Binding a DUF2452 domain-containing protein with a helical minibinder

This site on a DUF2452 domain-containing protein posed a mixed chemical problem: a binder had to cover aromatic and aliphatic side chains while satisfying the carboxylates and amides beside them. All structures and binding effects here were computed, and experiments would be needed to confirm them.

Target: MKKPDNVADNPGLLPYGSNIGAPAIKVENIEGWKQSNAKKVNDQFQAKFEEIREEYFRLIEDYQWNELVYSAQYNFEPLIGEVYHVYRSAKGTTFLSIVSPSEWNQEHISSFRLDSNNKWSKV

Starting binder: SLSAAERARRERIRHLRNKIIGLRQALVKTEAAEEEQRKGRRVPEQNPEAEELRGFLARTEQRLAAVEAQ

In silico complex, binder last:
């Protein structure tokens, strides 16, 4: 059996940026209790890191959606609680419309609901 | 106090009224842009954007009337 032995030295205790190459708590000459608990601690840190990573990506995605909608062209005042639709025109411009994708033949990008804080959420 | 059916009807009415408001706003701006082009010596024979919006508005008004008559 062939196995590159970088795993023990690379788990998720690195402070930033990589799931590969991260050091681990070494368990050489450690009693079974220490080995088991060190693994549990490593798993807890990894779980928290993934949680933070997911929150960061959600924040970025929300920002990008709002940038898209607030930069789009529209000729009406959106109302809180209503759903509106973003399209790409034949000229390549992005516009927001009340008309749903099922009501006409336009290149639909996505649809969004305006909330009470004036933030757009993808539906 | 209100039944689920009556809440849904009221929500549909509110949604249709909000849609009509937005369509009227869009139509007004579309017609204003057409008038500015006409003053610049460019007069299209018809404005397909405005006609399309008038169609959506008419259908939405018919749906609202139907729901209100229930």
């Amino acid at each position: 059996m062939k196995k590159p032995d970088n795993v023990a030295d690379n788990p998720g205790l690195l402070p930033y940026g990589s799931n590969i190459g991260a050091p681990a708590i070494k368990v050489e000459n450690i009693e079974g209790w220490k080995q088991s608990n060190a693994k549990k601690v490593n798993d807890q840190f990894q779980a928290k890191f993934e949680e933070i990573r997911e929150e960061y990506f959600r924040l970025i995605e929300d920002y990008q959606w709002n940038e898209l909608v607030y930069s789009a062209q529209y000729n009406f005042e959106p109302l809180i609680g209503e759903v509106y639709h973003v399209y790409r025109s034949a000229k390549g411009t992005t516009f927001l419309s009340i008309v749903s994708p099922s009501e006409w033949n336009q290149e639909h990008i996505s649809s969004f609901r305006l909330d009470s804080n004036n933030k757009w959420s993808k539906v | 106090s209100l039944s689920a059916a009556e809440r849904a009807r009221r929500e549909r009415i509110r949604h249709l009224r909000n849609k009509i408001i937005g369509l009227r706003q869009a139509l007004v701006k579309t017609e204003a842009a057409e008038e500015e082009q006409r003053k610049g010596r460019r007069v299209p024979e018809q404005n397909p954007e405005a006609e399309e919006l008038r169609g959506f508005l008419a259908r939405t008004e018919q749906r609202l009337a139907a729901v209100e008559a229930q």

From the binder's first helix, Arg14, His15 and Asn18 engaged target Glu82, Lys19 and Leu23 covered target Ile98, and Gln25, Ala26 and Lys29 met the target's Asn75–Glu77 loop. From its second helix, Glu52 and Phe56 lay against target Trp104. This design was the first running best.

1. F56E seemed to hurt predicted binding badly. Binder Phe56 had rested on target Val99, Glu103 and Trp104, and the mutant could not be placed reliably. A carboxylate was probably a poor substitute for a ring on this greasy, partly acidic patch.

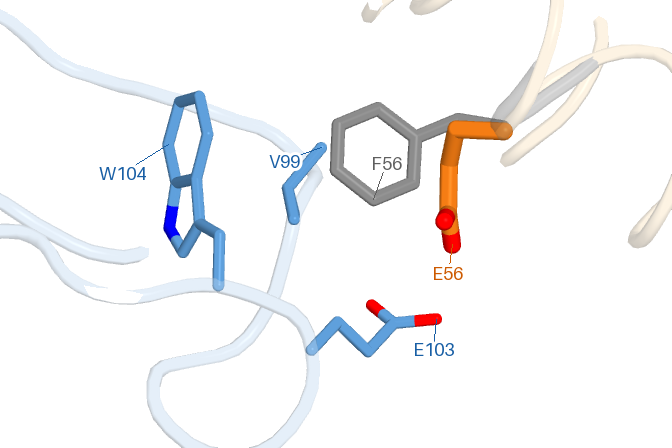
F56E overlaid on the earlier pose, with the old side chain gray, the new one orange, and target Val99, Glu103 and Trp104 blue. Each close-up shows one of several predicted models, with close polar atoms joined by dashes; some don't hold up in repeat predictions, and the text doesn't count them.

2. Incorporating K19L/A26S was predicted to reduce affinity. Binder Lys19 had formed a salt bridge with target Glu103, and binder Ala26 a backbone hydrogen bond with target Asn75. The binder relocated, perhaps for want of that bridge, putting the leucine against target Asp43, Gln46 and Ala47 and the serine against target Lys40.

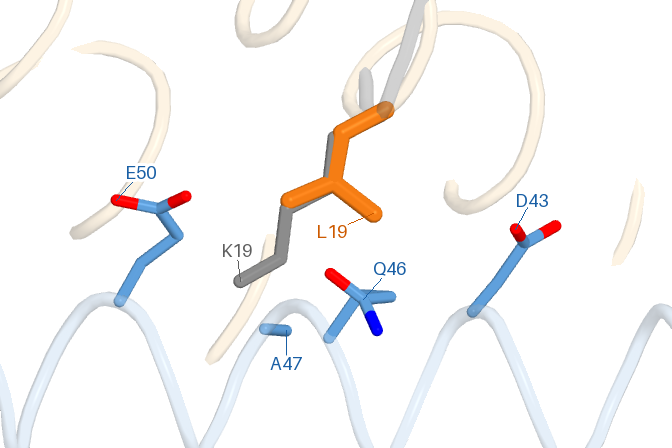
K19L with the old binder overlaid on the new pose, near target Asp43, Gln46 and Ala47.

3. The K29N/E52S mutant, built from the running best, was modelled as much the weaker binder. Both replacements shortened side chains that had touched the target, at Asn75 and Trp104 respectively. No dependable pose emerged, and neither replacement could be blamed alone.

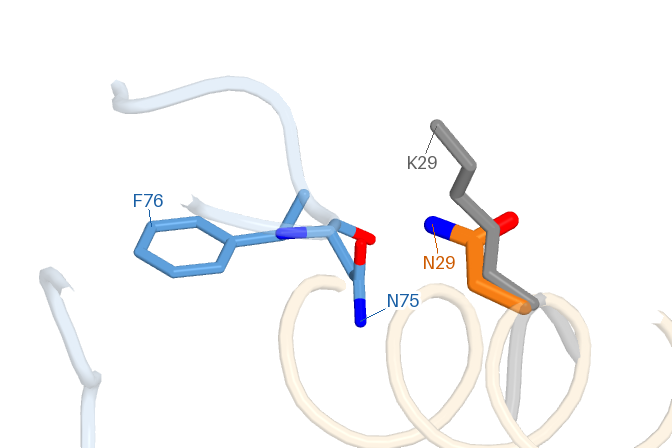
K29N overlaid on the earlier pose, beside target Asn75 and Phe76.

4. H15E/G22L was a far worse predicted binder than the running best, with no convincing pose. Binder His15 had hydrogen-bonded to target Glu82, which a glutamate might repel. The leucine also added bulk where binder Gly22 had grazed target Phe76 and Ile98.

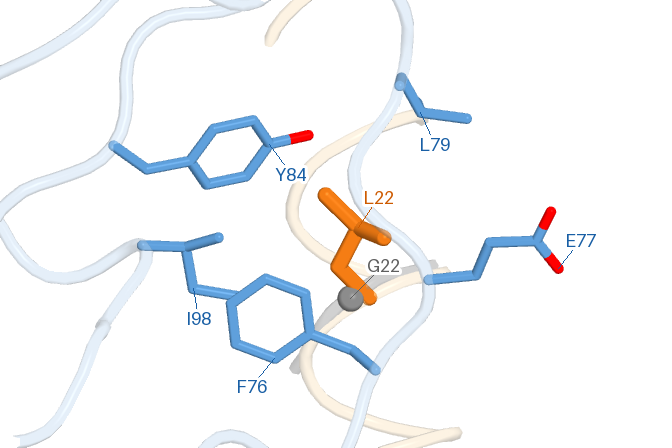
G22L among target Phe76, Leu79, Tyr84 and Ile98.

5. For Q25H, the computed call was improved binding. Histidine kept the glutamine's contact with target Phe76 and its hydrogen bond to the Glu77 backbone, and also leaned against Glu77. Binder Thr30 gained a hydrogen bond to target Asn75, and binder Glu45 reached target Ser89 and Lys91, possibly outweighing looser contact between binder Glu52 and target Trp104. This became the running best.

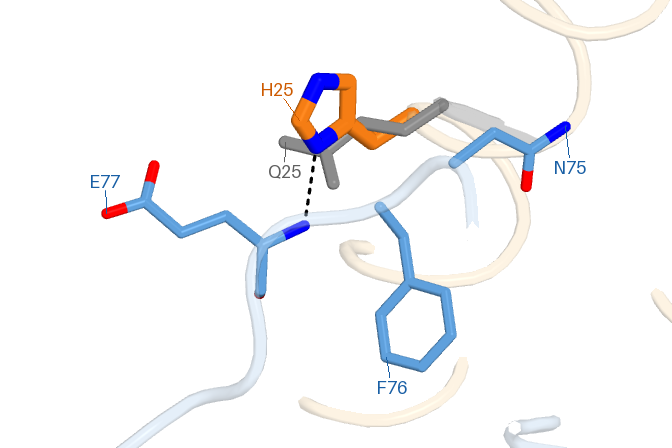
Q25H beside target Asn75, Phe76 and Glu77.

6. K19R appeared to damage modelled binding severely. Binder Lys19 had lain across target Ile98 while pairing with Glu103. Arginine preserved the charge yet gave no reliable pose, a result the contacts did not explain.

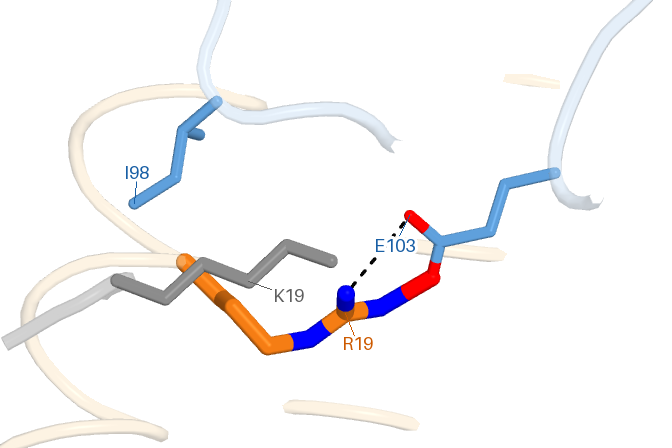
K19R with target Ile98 and Glu103.

7. Introducing K29L/E52I cut predicted affinity sharply and left the pose uncertain. Binder Lys29 had contacted target Asn75, while binder Glu52 only brushed target Trp104. Branched hydrocarbons may have been poor stand-ins for these flexible, charged side chains.

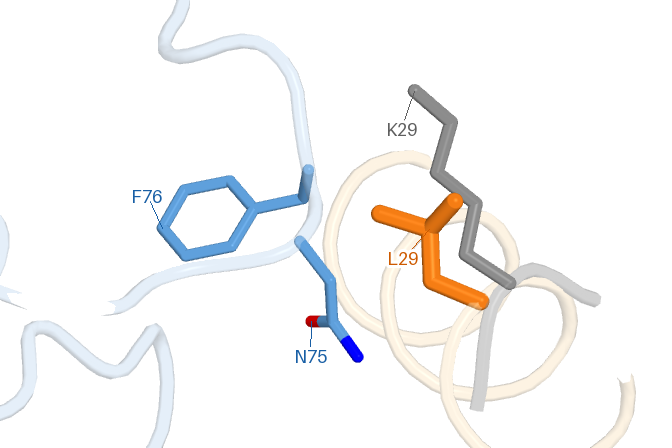
K29L overlaid on the earlier pose, near target Asn75 and Phe76.

8. Made from the running best, Q46K was by far the weaker binder in the prediction. Gln46, in the binder's loop, had hydrogen-bonded to target Asn75, whereas lysine found no lasting partner. An amide both donates and accepts hydrogen bonds, which probably suited this spot.

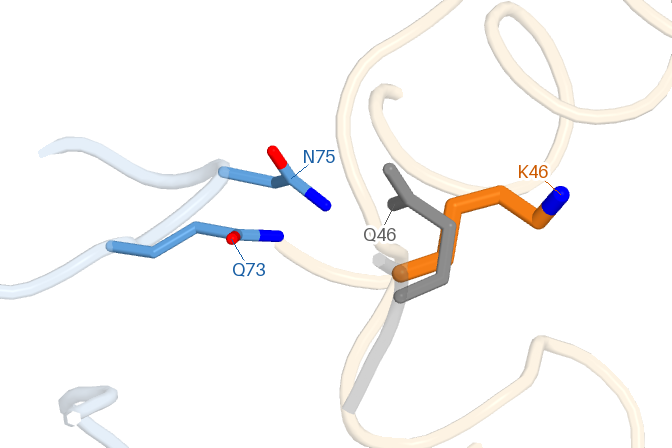
Q46K near target Gln73 and Asn75.

9. Toward the target, F56L was computed to be a much worse binder, without a trustworthy pose. Leucine kept the position hydrophobic, so the target's Val99, Glu103 and Trp104 patch apparently needed the size or flat face of the ring.

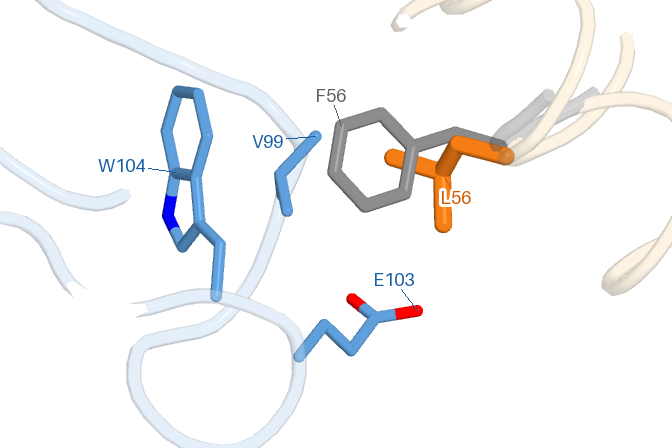
F56L overlaid on the earlier pose, with target Val99, Glu103 and Trp104.

10. For E52I alone, the prediction was weakened binding. Binder Glu52 had only skimmed target Trp104, and isoleucine made no persistent contact. So small a change at the interface did not readily explain the loss.

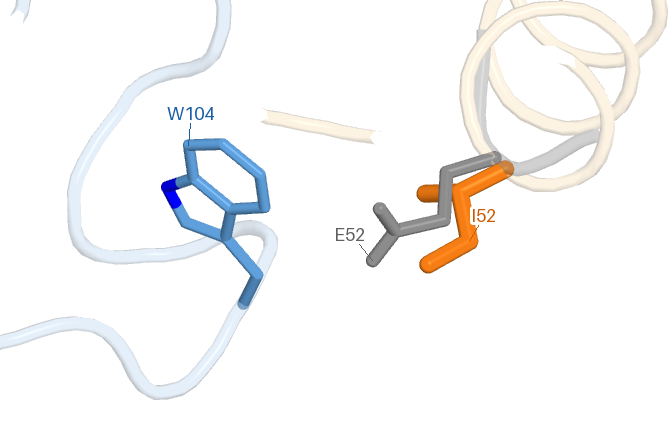
E52I near target Trp104.

11. N47P seemed to help predicted binding. In the binder's loop, Asn47 had touched target Phe95, while proline reached both Phe95 and Trp104. Neighboring binder Gln46 gained contacts with target Tyr74 and Asn75 and a hydrogen bond to the Leu96 backbone. Proline sits well against aromatic rings and may also have stiffened the loop. The running best now carried Q25H/N47P.

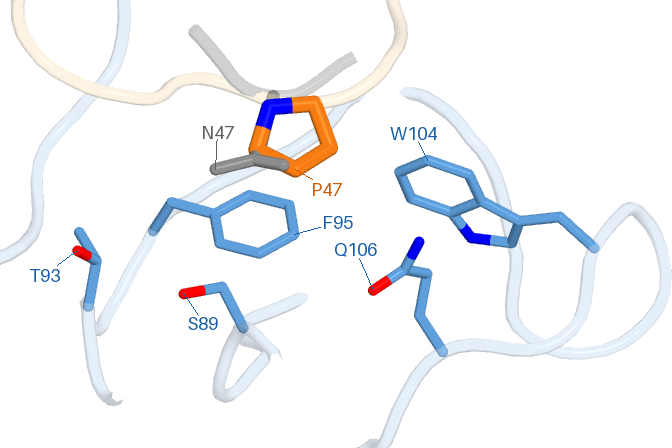
N47P with target Phe95, Trp104 and Gln106.

12. Adding G22L/Q46H greatly lowered expected affinity. The leucine reached target Leu79, Tyr84 and Ile98, but the histidine scarcely met target Asn75 and lacked the glutamine's hydrogen bonds to target Gln73 and Leu96. Binder Pro47 also lost target Trp104. Losses along the loop plausibly outweighed the new hydrophobic contact.

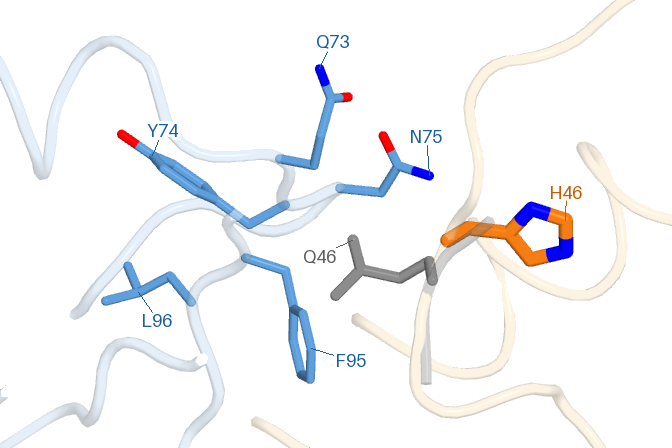
Q46H among target Gln73, Asn75 and Leu96.

13. The A26Y/Q46A mutant of the running best was predicted to be far weaker and had no settled pose. Alanine removed the loop's hydrogen-bonding amide, while tyrosine put a large ring close to target Asn75 and Phe76. Either could have been responsible.

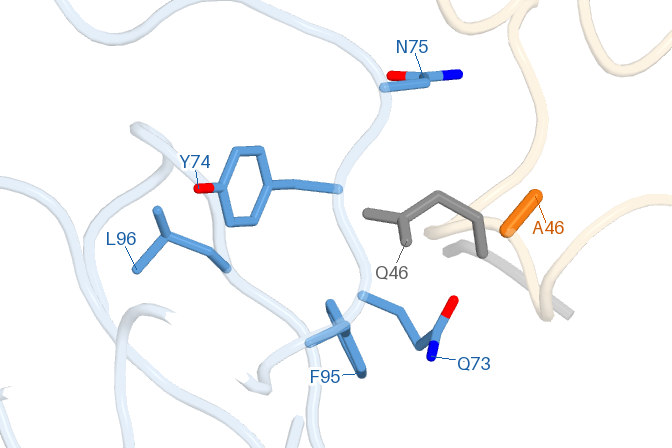
Q46A among target Gln73, Asn75 and Leu96.

14. L23G was modelled as a much poorer binder than the running best. Glycine kept little of the leucine's contact with target Ile98 and may have loosened the first helix. Binder Arg14 and His15 lost target Glu82, and new contacts, including a bridge to it from binder Lys19, evidently did not compensate.

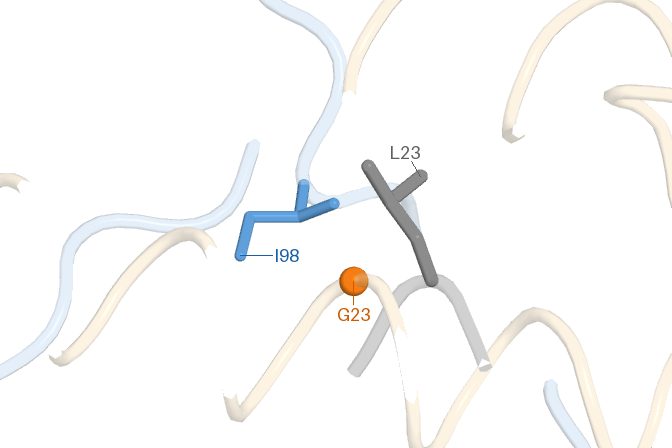
L23G beside target Ile98.

15. For A26L/Q46P, the computed verdict was greatly weakened binding, with no credible pose. Proline could not reproduce the side-chain hydrogen bonds of binder Gln46, and leucine may have crowded target Asn75 and Phe76.

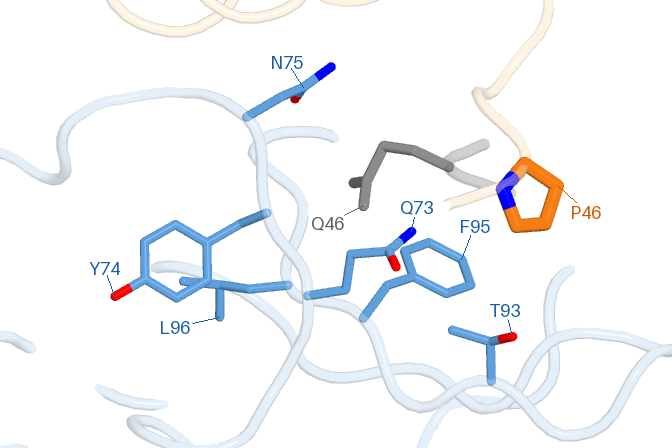
Q46P overlaid on the earlier pose, near target Gln73, Asn75 and Leu96.

16. K19R/H25Q appeared to help modelled binding. Arginine kept the lysine's contacts with target Ile98 and Glu103, and the restored glutamine made a hydrogen bond to the target Glu77 backbone that histidine had by then lost. Binder Ala26 and Gln46 gained hydrogen bonds to target Asn75, although binder Glu45 left target Ser89 and Lys91. Since K19R alone had fared badly in mutant 6, its effect probably depended on binder Gln25, Pro47 or both. The running best became K19R/N47P.

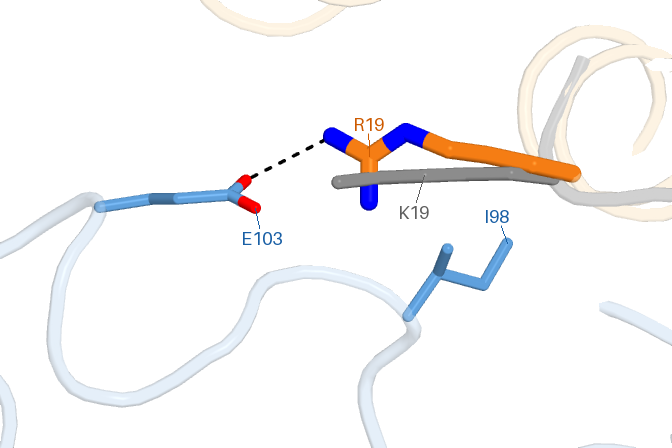
K19R beside target Ile98 and Glu103.

17. Incorporating P48F reduced predicted affinity. Binder Pro48 had rested against target Trp104, and phenylalanine reached Val99 too. However, binder Gln46 lost its hydrogen bonds to target Gln73 and Asn75, and binder Thr30 also lost its bond to Asn75, suggesting that the larger ring shifted the loop.

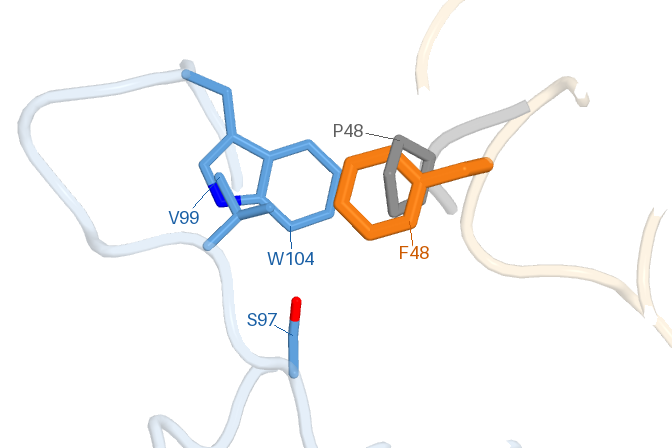
P48F with target Ser97, Val99 and Trp104.

18. Built on the running best, L23A/P48R was computed to be much the weaker binder and could not be positioned with confidence. Alanine offered less cover for target Ile98, and arginine put a flexible, charged chain where proline had met target Trp104. Their effects were not separated.

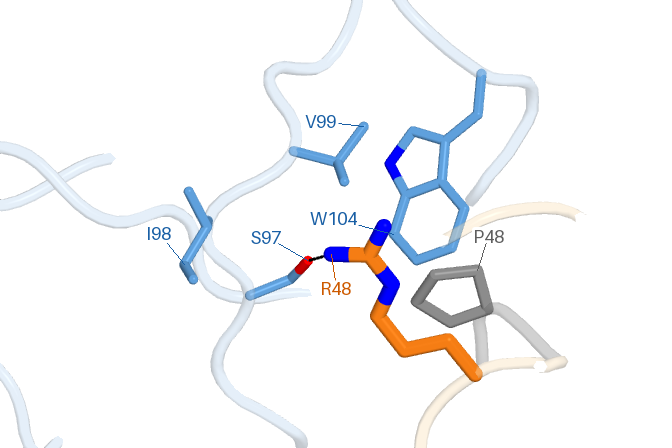
P48R near target Ile98, Val99 and Trp104.

19. G22I was predicted to bind about as well as the running best. Isoleucine reached target Phe76, Leu79, Tyr84 and Ile98, far more than glycine had. Hydrogen bonds from binder Ala26 to target Asn75 and from binder Glu45 and Gln46 to target Gln73 disappeared, perhaps cancelling that gain. The replacement was not kept.

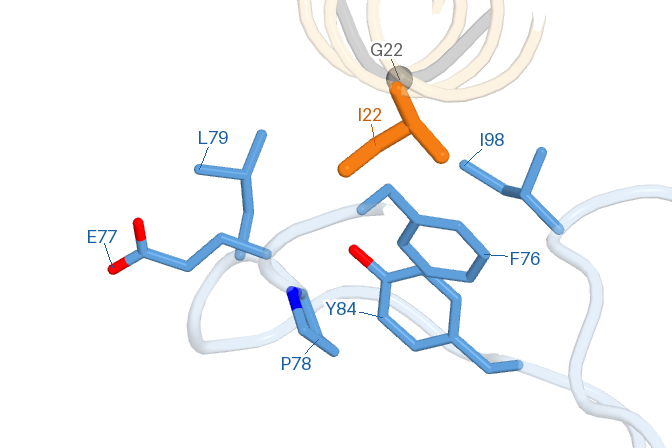
G22I among target Phe76, Leu79, Tyr84 and Ile98.

The overall best was mutant 16, which differed from the start only by K19R/N47P. It had a confidently modelled interface and was predicted to bind far better than the starting design.

Final binder: SLSAAERARRERIRHLRNRIIGLRQALVKTEAAEEEQRKGRRVPEQPPEAEELRGFLARTEQRLAAVEAQ

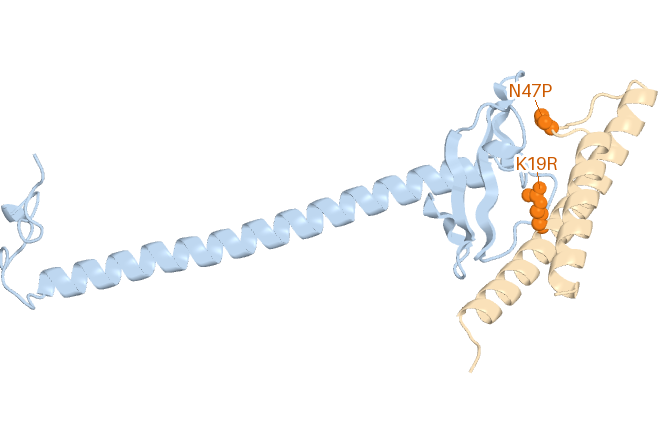
The final complex, with the target pale blue, the binder pale orange and the side chains changed from the start as orange spheres.

Along the binder's first helix, the predictions favored Arg14, His15 and Asn18 as polar partners for target Glu82, a long cation at 19 for target Glu103, and leucine at 23 over target Ile98. Arginine at 19 succeeded only alongside binder Gln25 and Pro47. The target's Asn75–Glu77 loop was best met by a hydrogen-bond donor at binder position 25, with Ala26, Lys29 and Thr30 retained. Further along the binder, the predictions favored glutamine at 46 for hydrogen bonding, prolines at 47 and 48 against the target's aromatic rings, glutamate at 52 and phenylalanine at 56.

They argued against trimming binder Leu23, removing the ring at 56 or replacing the amide at 46. Extra hydrophobic contact at binder positions 22 or 48 brought no predicted gain when hydrogen bonds around target Gln73 and Asn75 were lost with it.